Client: The site on endoribonuclease L-PSP mixes small hydrophobic side chains and glutamines on a helical surface with a loop that exposes backbone. How can a nanobody cover the greasy parts while satisfying the polar ones?

Target: MQERIVNPVSGIYPATGDYVHAVELTGAQRILYLSGTMGLKADGTAPGTLEEQLTCVWSNIRHILSEAQMTTDNIVRVTSYMRDPAYAVQNQQARLAALGERRVPTTAIVAQTLSEDWKIEIEVIAAA

Starting nanobody: EVQLVESGGGLVQAGGSLRLSCVASGISIRFSLNAWYRQPPGNERDWVATITFKVKYYADSVKGRFTVSRDNAKNTLYLQMNSLEPEDTATYYCWDSDEPIWGQGTLVTVSS

Folding the sequences together gives this model.
């Protein structure tokens, strides 16, 4: 599989350093679409703090990826749904920690998750 | 080198006003998400305000008293703080989504 960053330098507003406008994939053999993943413990309960939920959501995402023989290095897109704009900084920090040096197309918006207790929900697409 | 440098903190009496500045270098804030946070003594860092382009959000505890703004030409983020209360005493930090990066902080002390 080959990845090509498509990050135009004119004709569109510039991406900031935490994401890219697009990634083109050529010759991908497997594509994994993850459902929106919540920061819940295995028993389905939501931890009380944003920090704990961010830890849980990325742990849950890594677990799903590993069942498909993938890692966070296979992530090609992230979409984050946050209940409150106050979560934006910590959400970005957790995403970049999980991605390391990778920069991928990213959406982050404020939305009403289905339960008030779900501070964050993250949807990932991965490929190999 | 990418830096955010806060200034404008100090000692002020309750009911007073201060304007904090955050000057960015090495990045442009124009297309970023920017935020102010504060850390009261002995406590965790709390969200104060967020600005993206011209849309502004505020914590409930500061609505109507604080105003966030940007001057893109000066690459500077501002926090205007009016009707200050002793509970506003904290170190104030600015943040930019590019990188991302935190400033070093500026102390605000509100005396009763």
């Amino acid at each position: 599989m080959q990845e090509r960053i498509v990050n135009p330098v004119s004709g569109i507003y510039p991406a900031t350093g935490d994401y890219v406008h697009a990634v083109e994939l050529t010759g991908a053999q497997r594509i994994l679409y993850l459902s929106g993943t919540m920061g819940l413990k295995a028993d389905g309960t939501a931890p009380g703090t944003l920090e704990e939920q961010l830890t849980c959501v990325w742990s849950n995402i890594r677990h799903i990826l590993s069942e498909a023989q993938m890692t966070t290095d296979n992530i090609v897109r992230v979409t984050s749904y946050m209940r409150d704009p106050a979560y934006a900084v910590q959400n970005q920090q957790a995403r970049l920690a999980a991605l390391g040096e990778r920069r991928v197309p990213t959406t982050a918006i404020v939305a009403q998750t289905l339960s008030e207790d779900w501070k964050i929900e993250i949807e990932v697409i991965a490929a190999a | 080198e990418v830096q955010l440098v806060e200034s404008g903190g100090g000692l002020v009496q309750a009911g007073g006003s201060l304007r904090l500045s955050c000057v960015a270098s090495g990045i442009s804030i124009r297309f970023s998400l920017n935020a102010w946070y504060r850390q009261p003594p002995g406590n965790e860092r709390d969200w104060v305000a967020t600005i993206t382009f011209k849309v502004k959000y505020y914590a409930d505890s500061v609505k109507g008293r604080f105003t966030v703004s940007r001057d893109n030409a000066k690459n500077t983020l501002y926090l205007q703080m009016n009707s200050l209360e002793p509970e506003d005493t904290a170190t104030y930090y600015c943040w930019d989504s590019d990188e991302p990066i935190w400033g070093q902080g500026t102390l605000v002390t509100v005396s009763s």

Consultant: The interfaces here are computer models, and the binding effects are predicted from them, not measured. Numbering is sequential along each chain, not by antibody convention, and mutations always belong to the binder.

Client: What about p.Leu33Trp + p.Pro100Ala? Leu33 in CDR1 grazes target Ala88, and Pro100 in CDR3 rests on target Gln92 and Leu96.

Consultant: The pair is predicted to stabilize the complex and becomes the baseline. Trp33 covers target Ala88, Val89 and Gln92, while Ala100 keeps only faint contact. The broad indole probably supplies the gain, though neither mutation is isolated.

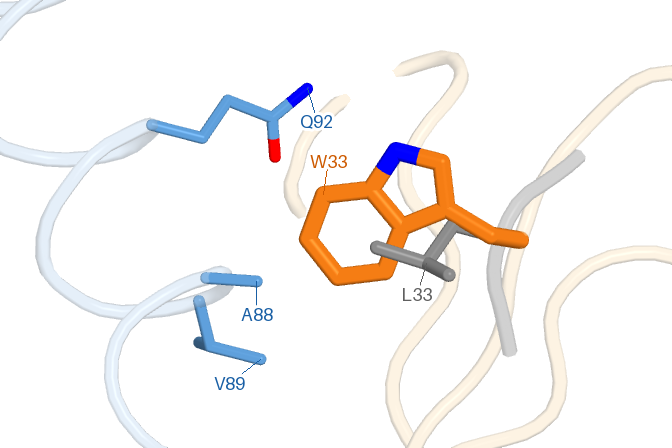
p.Leu33Trp beside target Ala88, Val89 and Gln92, with the old side chain gray, the new orange and the target blue. Here and below, any dashes link polar atoms that lie close in one sampled model; the discussion ignores those that don't recur across predictions.

Client: And p.Tyr57Arg + p.Ser97Arg + p.Ala100Ser? Tyr57 in CDR2 lies against target Pro85, Ser97's backbone hydrogen-bonds to target Gln92, and Ala100 brushes target Gln92 and Leu96.

Consultant: They are predicted to destabilize the complex greatly. No reliable pose emerges, so contacts cannot identify the cause.

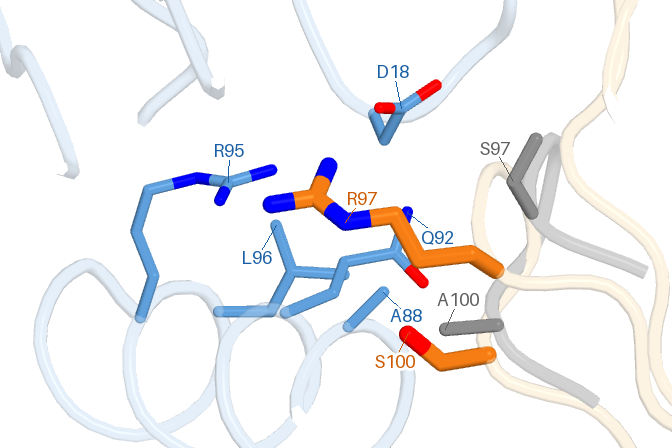
p.Ser97Arg + p.Ala100Ser, laid onto the earlier pose near target Gln92, Arg95 and Leu96.

Client: What of p.Trp33Gln + p.Trp95Tyr + p.Ala100Val? Both tryptophans contact target Val89 and Gln92, and Ala100 skims target Leu96.

Consultant: This variant is predicted to destabilize the complex. Tyr95 hydrogen-bonds to target Gln92 and Gln93, and Val100 gains packing, but Gln33 hardly reaches the helix, and binder Phe31 and Asp98 lose loop contacts. The new bonds apparently cannot repay the lost aromatic coverage.

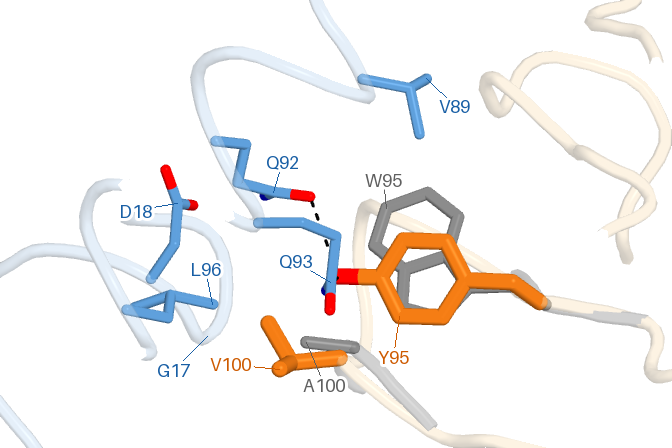
p.Trp95Tyr + p.Ala100Val near target Gly17, Gln92 and Gln93, with the old binder laid onto the new pose.

Client: How about p.Phe31Tyr + p.Trp33Leu + p.Asp98Ser? Trp33 covers the helix, Phe31 meets target Tyr13 and Pro14, and Asp98 touches target Thr16 and bonds to the Gly17 and Asp18 backbone.

Consultant: These are predicted to destabilize the complex. Tyr31 keeps both partners and Ser98 keeps target Thr16 and Gly17, but Leu33 reaches only target Ala88. Reduced helix coverage is a plausible cause.

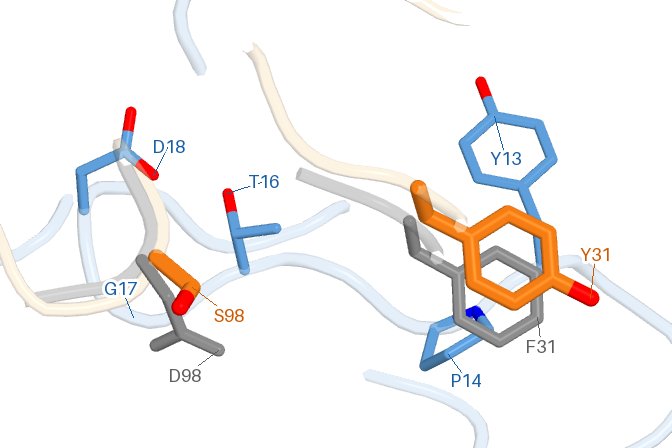
p.Phe31Tyr + p.Asp98Ser beside target Tyr13, Pro14, Thr16 and Gly17.

Client: And p.Thr50Ile + p.Glu99Asp + p.Ala100Arg? The old residues lightly touch target Pro85, Gly17, and Gln92 with Leu96, respectively.

Consultant: The combination is predicted to destabilize the complex severely, leaving no dependable pose. Lightly contacting positions may still lack room for bulk, but the cause is unresolved.

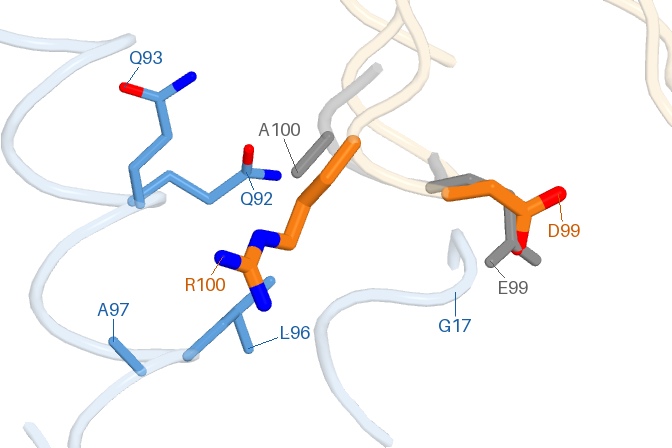
p.Glu99Asp + p.Ala100Arg near target Gly17, Gln92 and Leu96.

Client: What about p.Thr50Val + p.Ser97Leu? Thr50 grazes target Pro85, and Ser97's backbone bonds to target Gln92.

Consultant: They are predicted to destabilize it greatly, and the binder's placement is uncertain. Leucine may crowd the helix, although losing Thr50 could also matter.

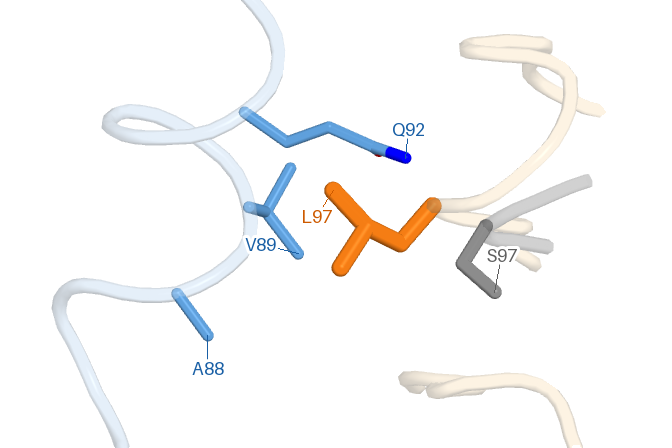
p.Ser97Leu, laid onto the earlier pose beside target Ala88, Val89 and Gln92.

Client: What does p.Tyr57Arg do alone, replacing the ring against target Pro85?

Consultant: It is predicted to destabilize the complex. Arg57 still meets that proline, and binder Trp95 adds contact with target Gln93. A flexible, charged chain probably suits the proline's face less well than tyrosine does.

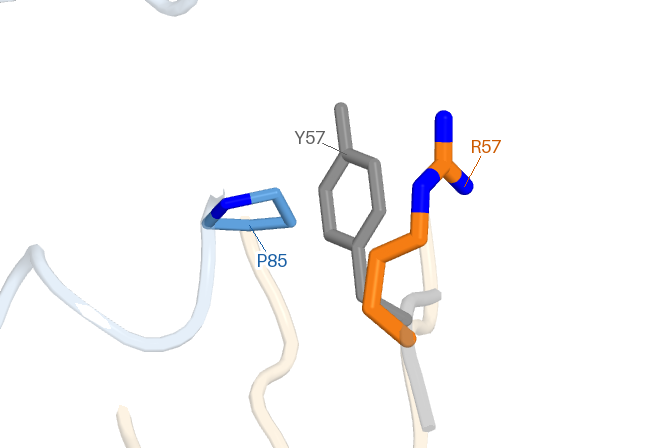
p.Tyr57Arg beside target Pro85.

Client: And p.Asp98Ser alone? Asp98 touches target Thr16 and bonds to the loop through both backbone and side chain.

Consultant: It is predicted to stabilize the complex and joins the baseline. Ser98 loses the side-chain bond but retains the Thr16 contact and backbone bonds with target Gly17 and Asp18. Removing negative charge near Asp18 may help. The earlier triple mutation evidently masks this benefit.

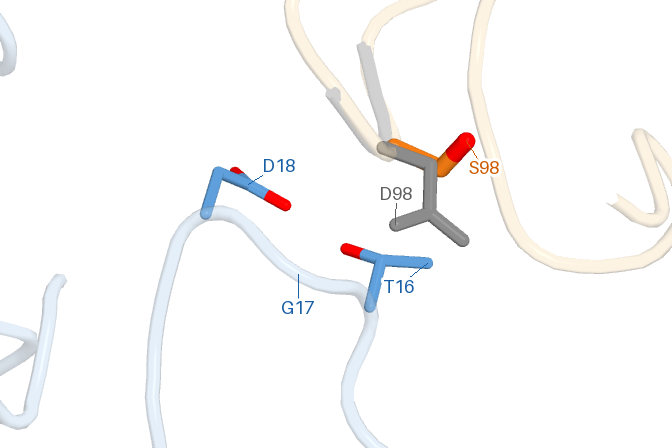
p.Asp98Ser beside target Thr16, Gly17 and Asp18.

Client: What about p.Thr52Val + p.Ser98Asp + p.Glu99Ala? Thr52 in CDR2 has no lasting contact, Ser98 holds that loop, and Glu99 brushes target Gly17.

Consultant: Together they are predicted to stabilize the complex, and all enter the baseline. Asp98 regains its side-chain bond to target Gly17 without the backbone pairing, while Val52 and Ala99 have no consistent partners. Contacts do not explain the gain. Perhaps one acid here suits the target better than two, though Val52 may contribute.

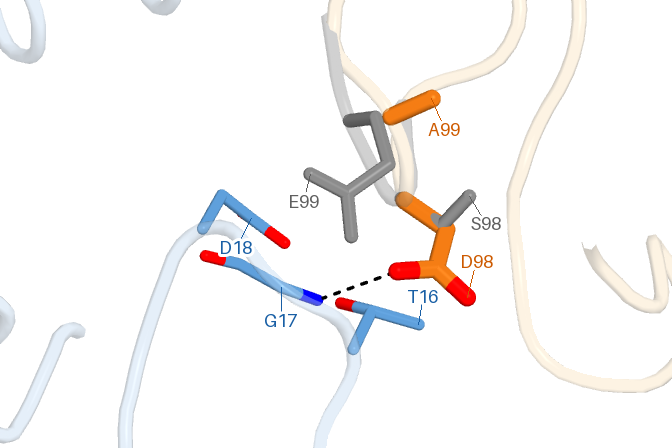
p.Ser98Asp + p.Glu99Ala beside target Thr16, Gly17 and Asp18.

Client: How does p.Phe31Tyr fare, where phenylalanine lies against target Tyr13 and Pro14?

Consultant: Predicted stability is about the same, so the baseline keeps Phe31. Tyrosine holds the same partners, suggesting that the ring does the work.

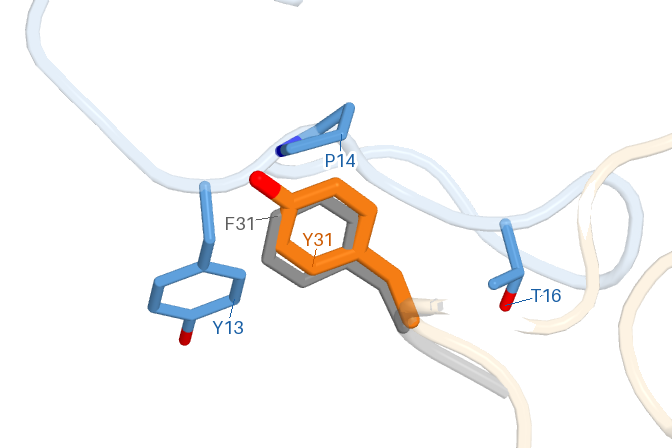
p.Phe31Tyr beside target Tyr13, Pro14 and Thr16.

Client: And p.Ala35Ile? This CDR1 alanine just reaches target Val89.

Consultant: It is predicted to destabilize the complex greatly, with no trustworthy pose. A branched side chain probably overfills a space that accommodates a methyl group.

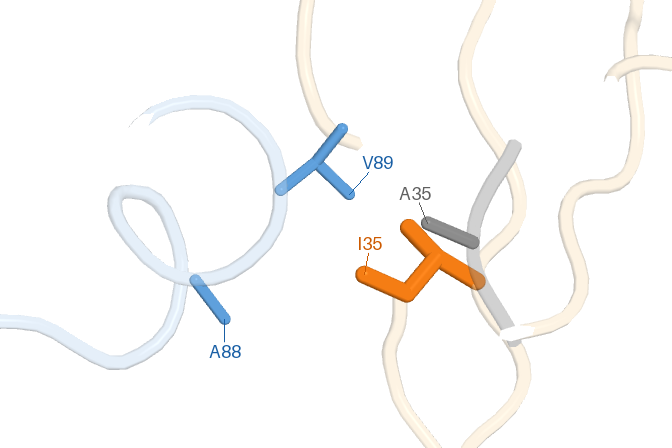
p.Ala35Ile beside target Ala88 and Val89.

Client: What about p.Tyr57Phe, at the contact with target Pro85?

Consultant: This is predicted to destabilize the complex severely, and no pose is convincing. The hydroxyl seems important, although the contacts do not show why. Arginine's smaller penalty hints that a polar tip helps.

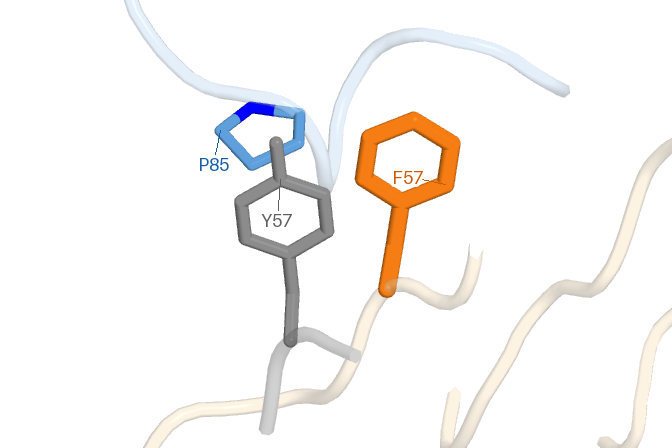
p.Tyr57Phe beside target Pro85.

Client: And p.Ser28Thr + p.Trp33Phe + p.Ala100Pro? Ser28 has no lasting partner, Trp33 spans target Ala88, Val89 and Gln92, and Ala100 skims target Gln92 and Leu96.

Consultant: The variant is predicted to destabilize the complex greatly. Thr28 stays uninvolved and Pro100 packs more closely, but Phe33 holds only target Ala88. Binder Trp95 also loses its baseline hydrogen bond to target Gln92 and its contact with Gln93. The smaller ring, the rigid proline or both could be responsible.

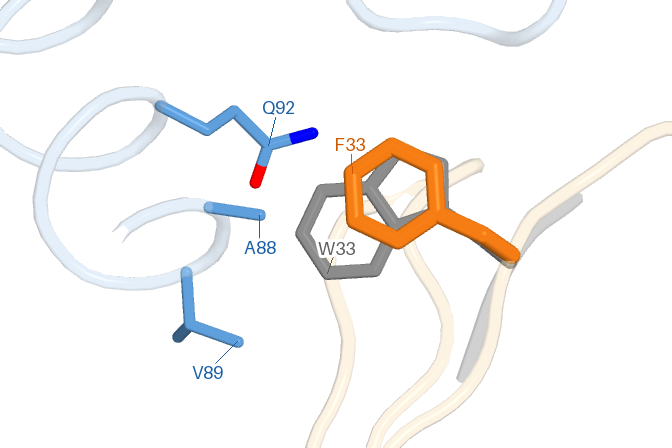
p.Trp33Phe beside target Ala88, Val89 and Gln92.

Client: What of p.Phe31Tyr + p.Val55Ala? Phe31 meets target Tyr13 and Pro14, while Val55 in CDR2 has no regular partner.

Consultant: They are predicted to leave stability essentially unchanged, and the baseline stands. Tyr31 keeps the ring contacts, and Ala55 remains uninvolved, which probably explains the indifference.

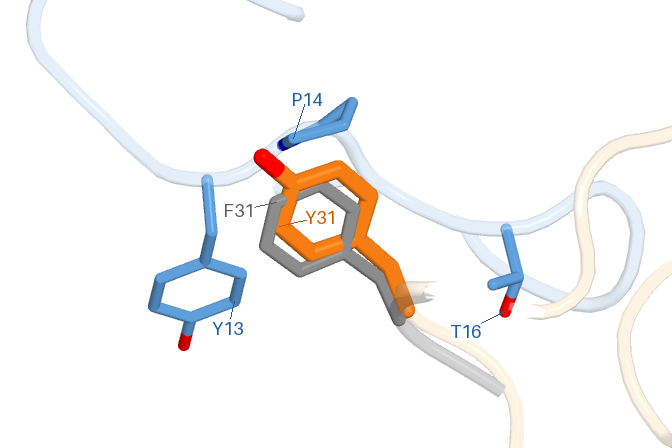
p.Phe31Tyr near target Tyr13, Pro14 and Thr16.

Client: How about p.Trp95Thr? This CDR3 tryptophan covers target Val89 and Gln93 and hydrogen-bonds to Gln92.

Consultant: It is predicted to destabilize the complex strongly. Thr95 bonds to target Gln93, but the binder shifts, separating its Phe31 from target Tyr13 and its Trp33 from target Val89. The indole appears to set the whole pose.

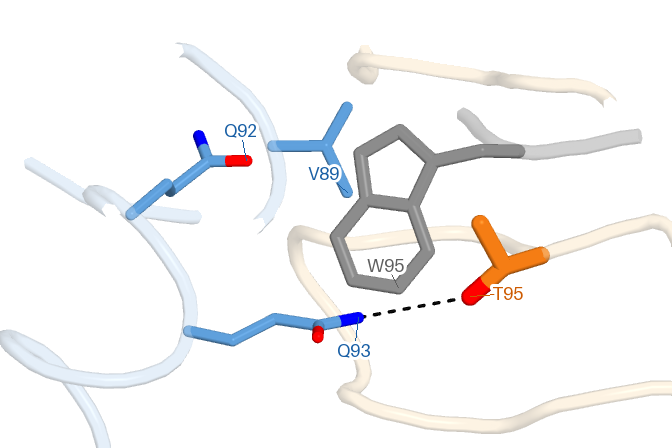
p.Trp95Thr beside target Val89, Gln92 and Gln93.

Client: And p.Phe31Val + p.Ser97Arg + p.Asp98Glu? Phe31 and Asp98 hold the target loop, and Ser97 bonds to target Gln92.

Consultant: These are predicted to destabilize it greatly. Without a credible pose, the effects of ring loss and longer side chains cannot be separated.

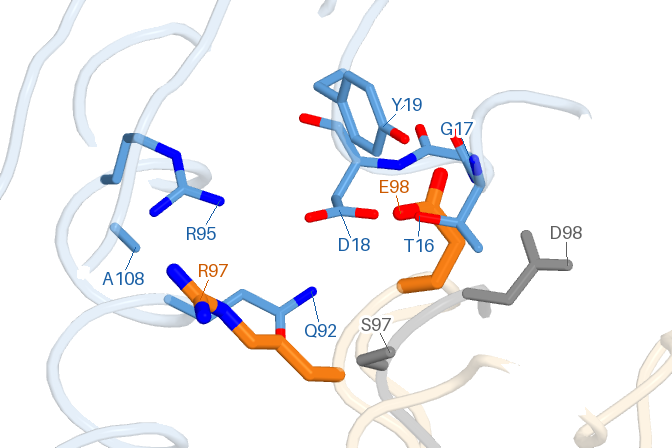
p.Ser97Arg + p.Asp98Glu, laid onto the earlier pose near target Thr16, Gly17 and Gln92.

Client: What about p.Trp95Ile + p.Ala100Val? Trp95 engages target Val89, Gln92 and Gln93, and Ala100 brushes target Gln92 and Leu96.

Consultant: The pair is predicted to destabilize the complex severely. Both new residues make only glancing contact, the pose shifts, and binder Tyr37 loses its bond to the target Ala86 backbone. Hydrophobicity alone seems unable to replace the indole.

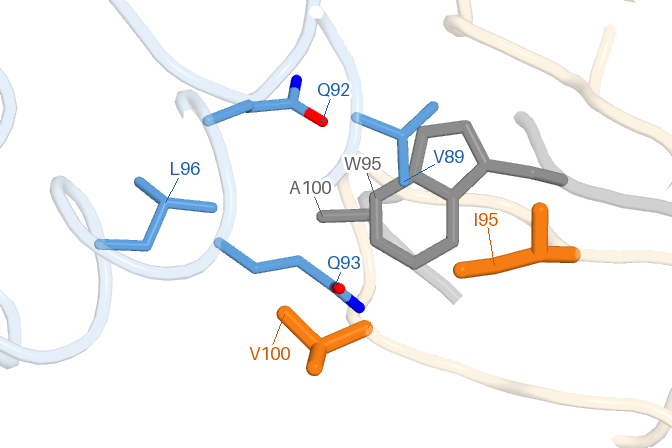
p.Trp95Ile + p.Ala100Val beside target Val89, Gln92, Gln93 and Leu96.

Client: And p.Ser97Arg alone, where serine's backbone bonds to target Gln92?

Consultant: It is predicted to destabilize the complex greatly, with no settled pose. This mutation could therefore account for both combinations containing it. As with leucine, bulk probably keeps the backbone from approaching.

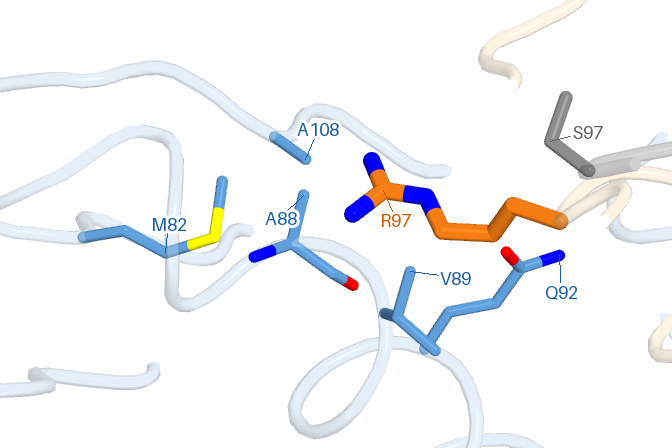
p.Ser97Arg, laid onto the earlier pose near target Met82, Ala88 and Gln92.

Client: Which design comes out best overall?

Consultant: The one carrying p.Leu33Trp + p.Thr52Val + p.Glu99Ala + p.Pro100Ala. These are predicted to stabilize the complex greatly relative to the start, with a confidently modelled interface.

Final nanobody: EVQLVESGGGLVQAGGSLRLSCVASGISIRFSWNAWYRQPPGNERDWVATIVFKVKYYADSVKGRFTVSRDNAKNTLYLQMNSLEPEDTATYYCWDSDAAIWGQGTLVTVSS

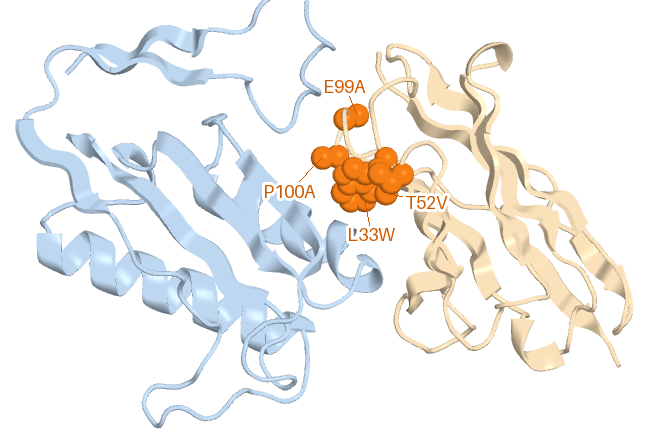
The whole final complex, target pale blue and binder pale orange, with side chains that differ from the start as orange spheres.

Client: So what does this target want from a binder?

Consultant: The predictions favor broad aromatic coverage of its helix, with binder Trp33 and Trp95 over target Val89 and Gln92. Framework Tyr37, Trp47 and Trp102 add contacts around target Ala86 and Val89, though no variant tests them. Binder position 57 prefers tyrosine against target Pro85, while position 31 accepts phenylalanine or tyrosine against target Tyr13 and Pro14.

In CDR3, the predictions favor a small Ser97 and serine or aspartate at 98 bonding to the target loop's backbone, probably without acids at both 98 and 99. They argue against bulk at binder positions 35 and 97, shrinking Trp33 or Trp95, and removing Tyr57's hydroxyl.